Client: The target is the C-terminal domain-containing McjB microcin J25-processing protein from Brevundimonas: MTGWDRGSAPPLPTETRPLAAGVFMAAIEPDVIVLDLATDTYACLPHARDDLSILGPSVEAELGLLGLLADAGLLGDASRSSPGIALDPPVRGFPARPSLWSIPAAASLVVAAATARRLGPLAPIRTLISALPSPPVGHADTARVAAVVAAFTRLLPWVPDQGACLYRAFVLLSMLRRAGQNAVWVFGVRTWPFSAHCWLRIGDAVLDDDPERVSHYTPIMEV

The starting minibinder has 63 residues: MERREPEVEVRTAKTPRKTYSIFRFRRGPNLKTDDVVPVSDPLYDIEIYVKDGELVVTPEERR

Predicted complex (target, then binder):
Amino acid sequence: MTGWDRGSAPPLPTETRPLAAGVFMAAIEPDVIVLDLATDTYACLPHARDDLSILGPSVEAELGLLGLLADAGLLGDASRSSPGIALDPPVRGFPARPSLWSIPAAASLVVAAATARRLGPLAPIRTLISALPSPPVGHADTARVAAVVAAFTRLLPWVPDQGACLYRAFVLLSMLRRAGQNAVWVFGVRTWPFSAHCWLRIGDAVLDDDPERVSHYTPIMEV
Amino acid sequence: MERREPEVEVRTAKTPRKTYSIFRFRRGPNLKTDDVVPVSDPLYDIEIYVKDGELVVTPEERR
């Protein structure tokens, strides 16, 4: 472009900078929402959607906006691994089908619930993620997942409910991992009013929530 | 247990074209349903409260 329209402001210089470790962004017109695991906070940049480009683990914006982000501690020095968020909206629930696998799953629920109680209702998201059993190395087994979900659904009403989606997702994911299975832990946001929610998915199936409810949220982080 | 400050931090940056704001808020019990925290910003009145265990932030453009 050799020039610009006299009726518009000259373009401002932009730059691409990496986000700090544990910082995630989602665009929700007209705003940008941030999740910062290091401080266990959310942030909003009102009316910044058109002035900021989210490029996976990096952001492109004018220098003044980048300065604000840097002053807020949201920019980093090193690129990080960037497998993208699978943003497929969930379209169905996951079946709960009891089997003999449901018996050890029930025992694992007790362990997971005790862990969550010990951590407390205000445990930072990063602490909950760190407390999960290690990701399994085995093969996916839909029947085993269904048995774990069945045990979870049947027994959850008998466990003191913290009332938070974080507690529910943590317990079920812990149970799945102890059974050699895994799911994606999705954290989503919406505005206005601002609200944050989380759930578990396998592909397009939601395990611990209503697919219609979660469809109102924009995913910001997957673990 | 109450903290000595509101759970919202506001930062602002002015550029030749636009004023940008960032509203950072915590997840936690320091804000209650009856706690409305007015936060000064050039462009927005902000209300912060807790509903059903979730932090709710409602920026409205100044009139």
């Amino acid at each position: 472009m050799t020039g610009w329209d006299r009726g518009s402001a000259p373009p401002l210089p932009t730059e691409t900078r990496p986000l700090a470790a544990g910082v995630f962004m989602a665009a929700i017109e007209p705003d940008v929402i941030v999740l910062d695991l290091a401080t266990d906070t959310y942030a909003c940049l009102p009316h910044a959607r058109d002035d900021l480009s989210i490029l996976g683990p990096s952001v492109e914006a004018e220098l003044g906006l980048l300065g604000l982000l840097a002053d807020a501690g949201l920019l980093g020095d090193a690129s990080r691994s960037s497998p993208g968020i699978a943003l497929d909206p969930p379209v169905r629930g996951f079946p709960a089908r009891p089997s003999l696998w449901s018996i050890p799953a029930a025992a694992s629920l007790v362990v997971a619930a005790a862990t969550a109680r010990r951590l407390g209702p205000l445990a930072p998201i990063r602490t909950l993620i760190s407390a999960l059993p290690s990701p399994p190395v085995g093969h996916a087994d839909t029947a085993r997942v269904a048995a774990v979900v069945a045990a979870f659904t049947r027994l959850l009403p008998w466990v003191p409910d913290q009332g938070a989606c974080l507690y529910r997702a943590f317990v079920l994911l812990s149970m799945l991992r102890r059974a050699g299975q895994n799911a994606v832990w999705v954290f989503g946001v919406r505005t206005w009013p601002f609200s944050a929610h989380c759930w578990l998915r396998i592909g397009d199936a939601v395990l611990d929530d209503d697919p219609e409810r979660v469809s109102h949220y924009t995913p910001i982080m997957e673990v | 247990m109450e903290r000595r400050e509101p759970e919202v931090e506001v930062r602002t940056a002015k550029t030749p074209r636009k004023t940008y704001s960032i509203f950072r808020f915590r997840r936690g019990p320091n804000l209650k349903t009856d706690d409305v925290v007015p936060v000064s910003d050039p462009l927005y009145d902000i209300e912060i409260y807790v509903k059903d265990g979730e932090l709710v932030v409602t920026p409205e453009e100044r009139r």

Where do they meet?

Consultant: Binder strand 2 pairs with the target's backbone at Tyr42 and Cys44, and strand 5 at Phe194. Binder side chains also cover the target helix around Leu68 and reach its acidic Asp40, Asp51 and Glu62. All structures and outcomes here are computed, not measured.

Client: What comes of glutamate in place of Pro16 and leucine in place of Pro59?

Consultant: The pair is predicted to improve binding and becomes the parent for further substitutions. Loop residue Glu16 gains contact with target Leu12. On strand 5, Leu59 touches target Pro46 and Trp192, where proline reached only the tryptophan. Either could be responsible.

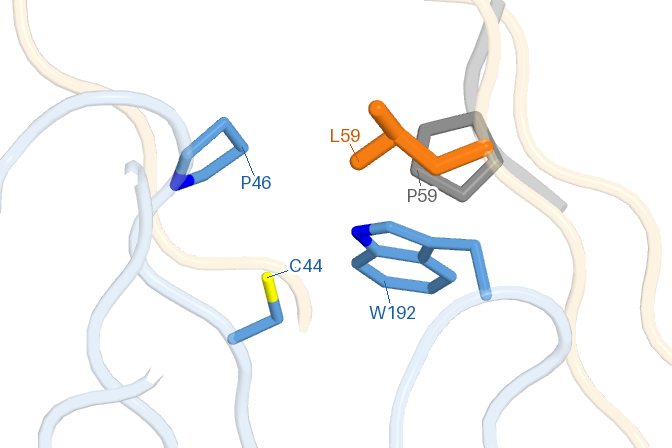
Leucine (orange) in place of Pro59 (gray), with target Pro46 and Trp192 (blue). Dashes in these pictures mark polar contacts in a single prediction; the text counts only contacts that most of the models share.

Client: And arginine in place of Lys18, with phenylalanine in place of Leu55?

Consultant: That gives a poorer predicted binder. The loop arginine keeps lysine's salt bridge to target Asp51 and adds a hydrogen bond to Pro46's backbone. Position 55, on strand 5, still only grazes target Phe194. These contacts leave the decline unexplained.

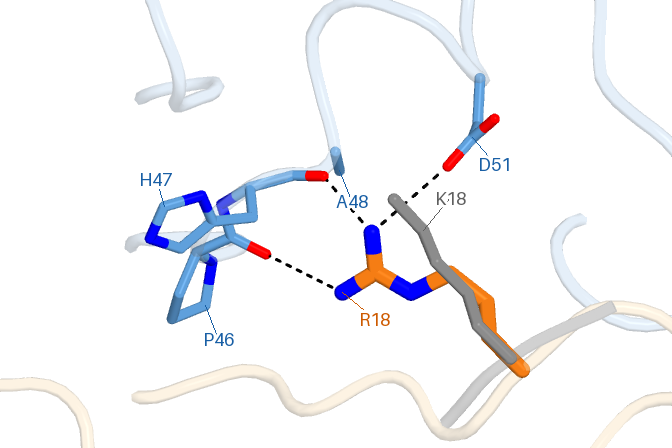
Arginine in place of Lys18, near target Pro46, His47 and Asp51.

Client: Leucine in place of Ile22?

Consultant: Predicted binding is about the same, so the parent stays. Both isomers rest against target Leu45 and Leu68 from strand 2, with leucine trading Leu69 for Ala43. This hydrophobic patch seems to accept either shape.

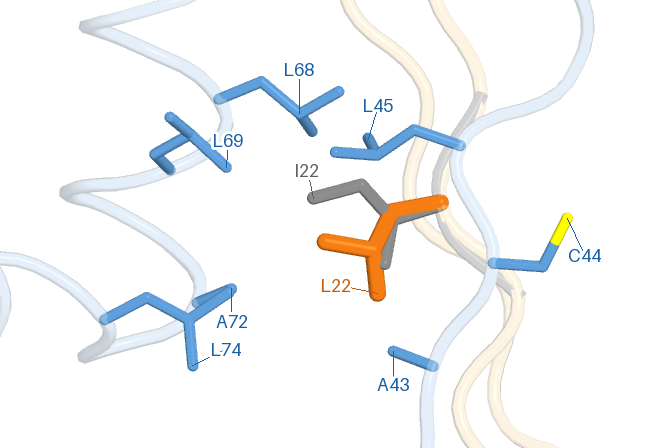
Leucine in place of Ile22, among target Ala43, Leu45 and Leu68.

Client: What about leucine in place of both Arg11 and Thr58?

Consultant: This step is predicted to impair binding. On strand 1, Leu11 still meets target Asp71 and Ala72, while Leu58 on strand 5 settles against target Pro193. Losing a positive charge beside the aspartate might matter, but neither substitution is isolated.

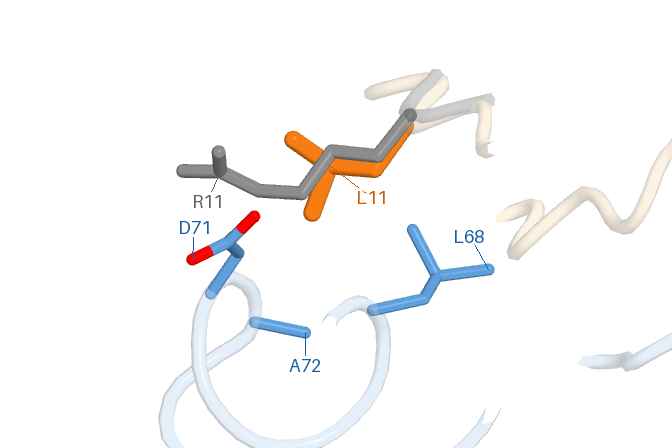
Leucine in place of Arg11, beside target Asp71 and Ala72.

Client: Glutamate in place of Lys51, plus isoleucine in place of Val56?

Consultant: The prediction hardly moves, and neither is kept. Position 51, on strand 4, has no lasting target contact with either charge. Ile56 lies against target Pro193 just as valine does.

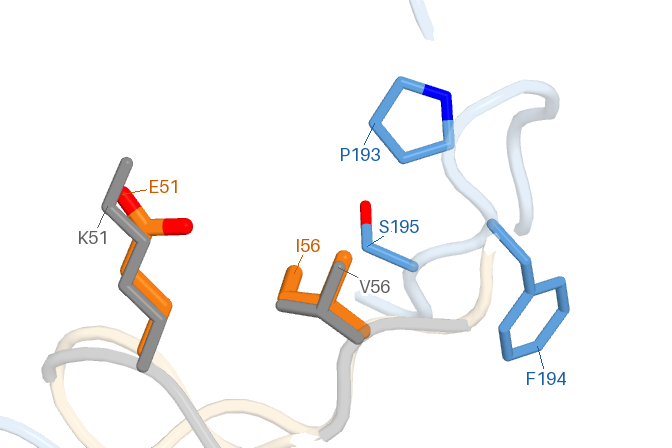
Isoleucine in place of Val56 and glutamate in place of Lys51, with target Pro193.

Client: Tyrosine in place of Arg11, with leucine in place of Phe25?

Consultant: The result is a far poorer predicted binder. Tyr11 retains arginine's partners. On strand 2, Leu25 keeps the backbone bond to target Tyr42 and contact with Phe194, but loses the ring's packing against Tyr42 and Ala43. Leucine may underfill this aromatic site.

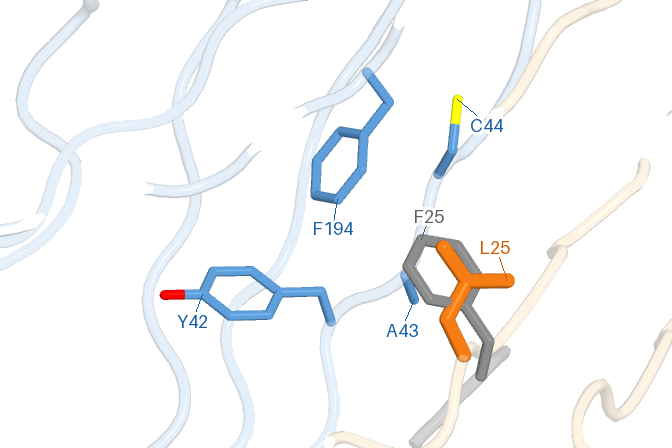
Leucine in place of Phe25, near target Tyr42, Ala43 and Phe194.

Client: How does asparagine in place of Tyr44 fare?

Consultant: It is predicted to impair binding. The tyrosine on strand 4 leans on target Pro46 and His47, whereas the short, polar asparagine holds neither. Binder Arg27 also loses its backbone bond to target Asp40.

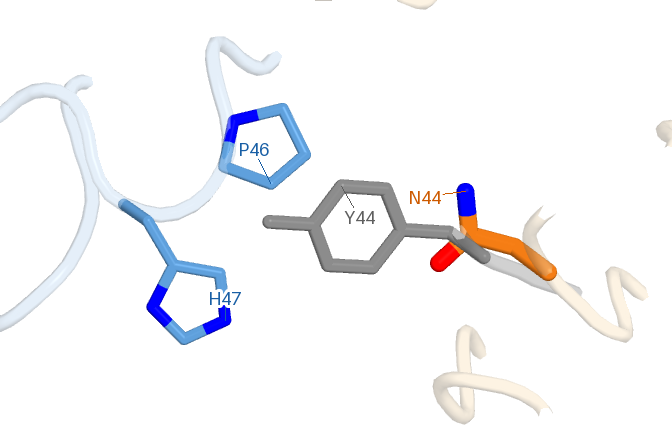
Asparagine in place of Tyr44, with target Pro46 and His47.

Client: And asparagine in place of Gly28?

Consultant: This is a better predicted binder, and the new parent. The loop glycine only brushes target Leu122, while asparagine supplies a side chain to rest against it and may also restrain the loop. Binder Leu55 gains contact with target Phe194.

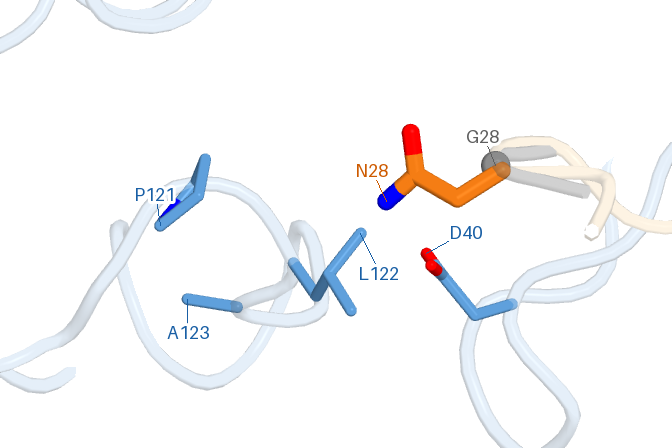
Asparagine in place of Gly28, beside target Leu122.

Client: Tyrosine in place of Arg11 again, now with lysine in place of Arg24?

Consultant: Together they are predicted to improve binding, and both carry forward. Tyr11 adds target Leu68, covering more of the helix. On strand 2, Lys24 gives up the salt bridge to target Asp36 and hydrogen bonds to Thr39 and Thr41, but still bonds to Ala72's backbone. Credit cannot be divided, though Leu25 now looks the likelier cause of the earlier large drop.

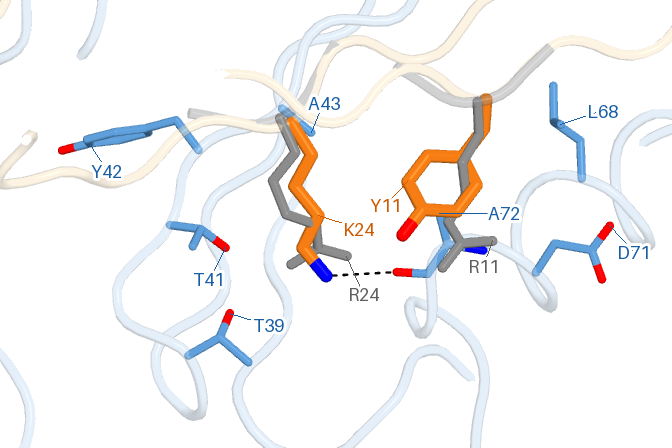
Lysine in place of Arg24 and tyrosine in place of Arg11, with target Thr41, Leu68 and Ala72.

Client: Tyrosine in place of Phe23, and proline in place of Arg27?

Consultant: They make a poorer predicted binder. Tyr23 preserves strand 2's contacts with target Cys44 and Pro46. In the loop, proline forfeits arginine's salt bridge and backbone bond to target Asp40, along with its hold on Tyr42, Ala123 and Ile125. Having neither a charge nor a backbone NH, proline is the likelier cause.

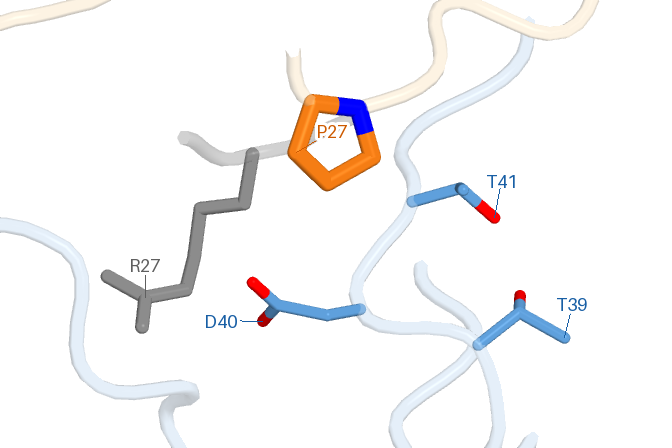
Proline in place of Arg27 near target Asp40, with the old binder laid onto the new pose.

Client: Glutamine in place of both Arg17 and Tyr44?

Consultant: That is predicted to impair binding. At loop position 17, a salt bridge to target Asp51 becomes a hydrogen bond. Gln44 keeps target Pro46 but loses His47, echoing the earlier removal of this ring.

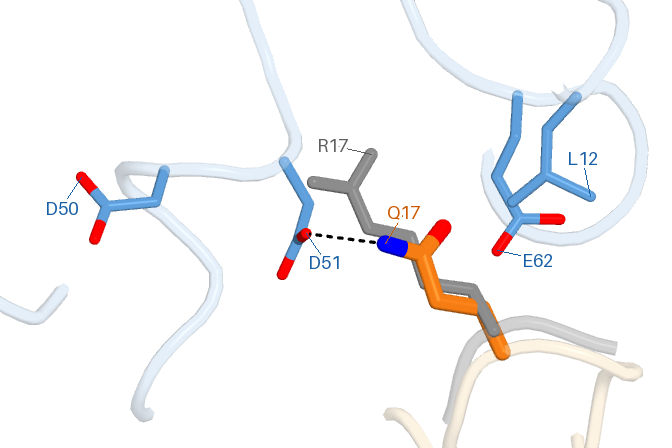
Glutamine in place of Arg17, near target Leu12 and Asp51.

Client: What of lysine in place of Arg17?

Consultant: Predicted binding is essentially unchanged, and arginine stays. Lysine preserves the contact with target Leu12 and the Asp51 salt bridge, and also reaches Glu62. Either positive side chain appears to serve.

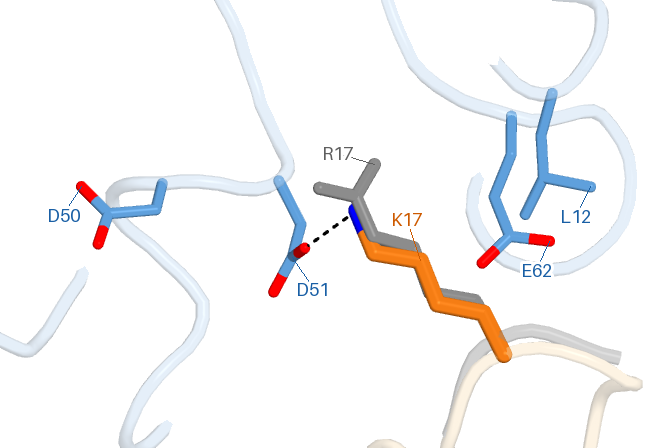
Lysine in place of Arg17, near target Leu12, Asp51 and Glu62.

Client: Valine in place of Leu59?

Consultant: This alone yields a far poorer predicted binder. Both residues touch target Pro46 and Trp192, so their partners don't explain it. Leucine's longer reach plausibly fills the space between those rings better.

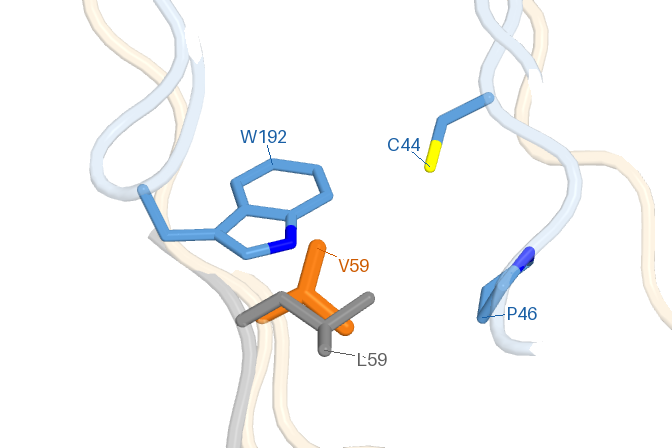
Valine in place of Leu59, with target Pro46 and Trp192.

Client: Phenylalanine in place of Tyr20, with glycine in place of Asn28?

Consultant: The step is predicted to impair binding greatly. Without its hydroxyl, the strand 2 ring loses its hydrogen bond to target Glu62, though it stays against Asp51 and Leu65. Glycine largely lets go of target Leu122. Both losses may contribute.

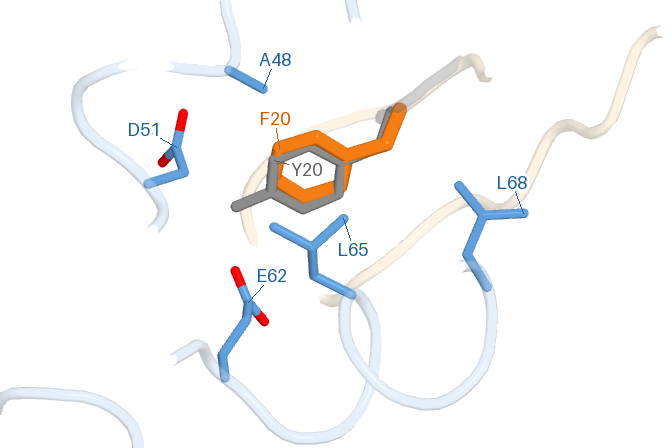
Phenylalanine in place of Tyr20, among target Asp51, Glu62 and Leu65.

Client: Methionine in place of both Phe23 and Thr58?

Consultant: A poorer predicted binder results. Met23 retains target Cys44 and Pro46, and Met58 gains firmer contact with target Pro193, so the cause is unclear. A flat ring may suit Pro46 better than a flexible chain.

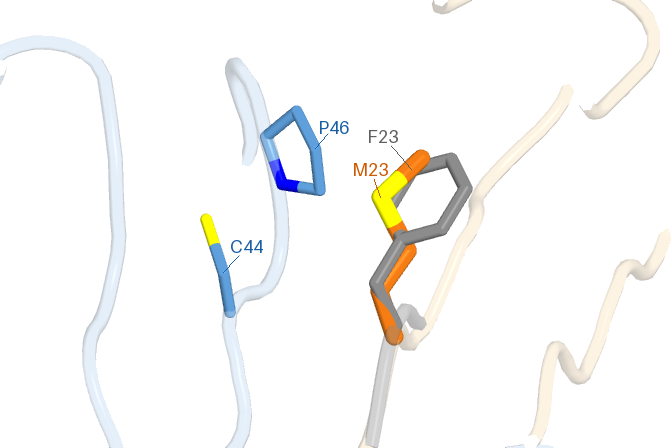
Methionine in place of Phe23, beside target Cys44 and Pro46.

Client: Arginine in place of Thr15, and isoleucine in place of Lys24?

Consultant: These are predicted to impair binding. Loop position 15 loses its hydrogen bond to target Glu62, as does binder Tyr20. Ile24 still touches target Thr41 and Ala43, but its hydrocarbon side chain cannot bond to Ala72's backbone.

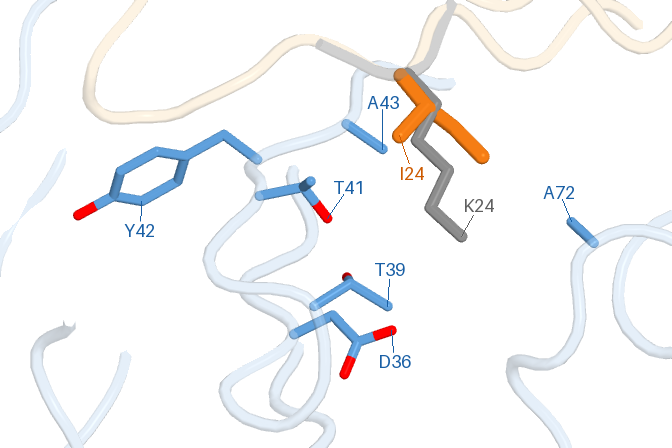
Isoleucine in place of Lys24, with target Thr41, Ala43 and Ala72.

Client: Arginine in place of Lys24, with glycine in place of Asn28?

Consultant: That is a much poorer predicted binder, although arginine recovers the salt bridge to target Asp36. Gly28 again loses target Leu122. Since Asn28 helps the prediction on its own, its removal probably contributes.

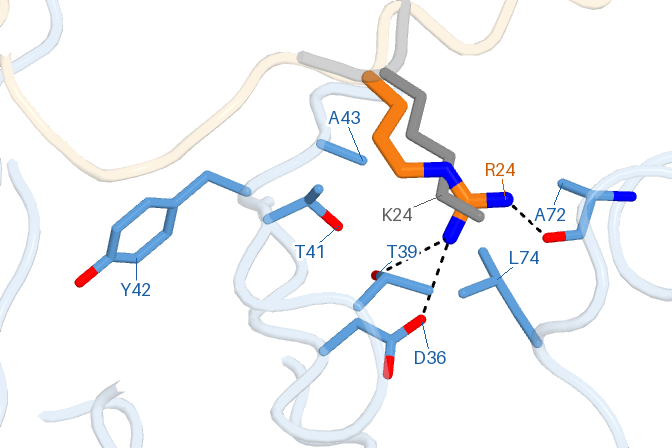
Arginine in place of Lys24, near target Asp36, Thr39 and Ala72.

Client: Arginine in place of Ile22, and isoleucine in place of Glu54?

Consultant: They are predicted to impair binding severely. Arg22 loses target Leu68 and Leu69, and binder Tyr11 loses its contacts with that helix. Position 54, on strand 5, scarcely meets the target either way, so charge in the hydrophobic patch is the likelier problem.

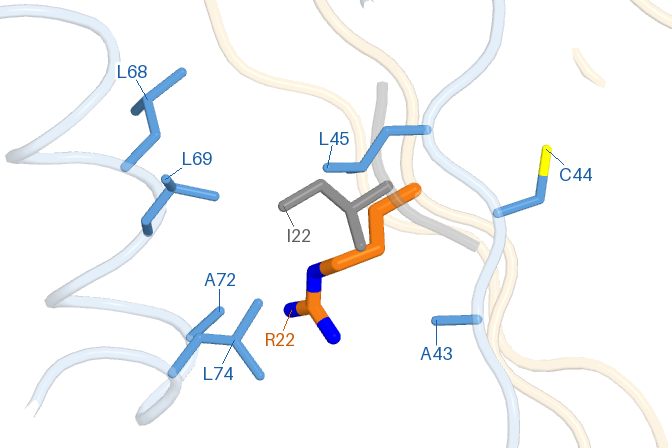
Arginine in place of Ile22, with target Leu45, Leu68 and Leu69.

Client: Which design comes out best overall?

Consultant: The parent carrying Tyr11, Glu16, Lys24, Asn28 and Leu59, a far better predicted binder than the start: MERREPEVEVYTAKTERKTYSIFKFRRNPNLKTDDVVPVSDPLYDIEIYVKDGELVVTLEERR

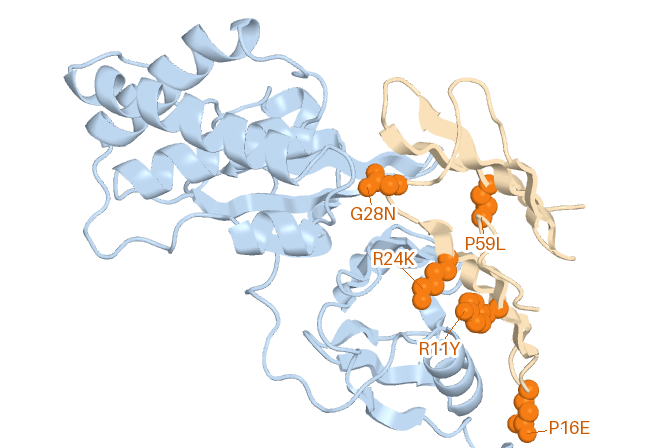
The final complex, with the target pale blue, the binder pale orange and substituted side chains as orange spheres.

Client: So what does this target want?

Consultant: The predictions favor backbone pairing through binder positions 23, 25 and 57, surrounded by well-fitted nonpolar side chains. That means isoleucine or leucine at 22, leucine at 59 against target Pro46 and Trp192, tyrosine at 44, and probably aromatic rings at 23 and 25.

Around that core, they favor Asn28 against target Leu122, and Tyr11 combined with Lys24. Paired substitutions also suggest keeping a positive residue at 17 for target Asp51, Arg27 for target Asp40, and hydroxyls at 15 and 20 for target Glu62.

They disfavor valine at 59, glycine at 28, amide side chains at 44, and probably charge at 22 or proline at 27. Extra bulk at 55, 56 or 58 brings no predicted gain in the combinations tried.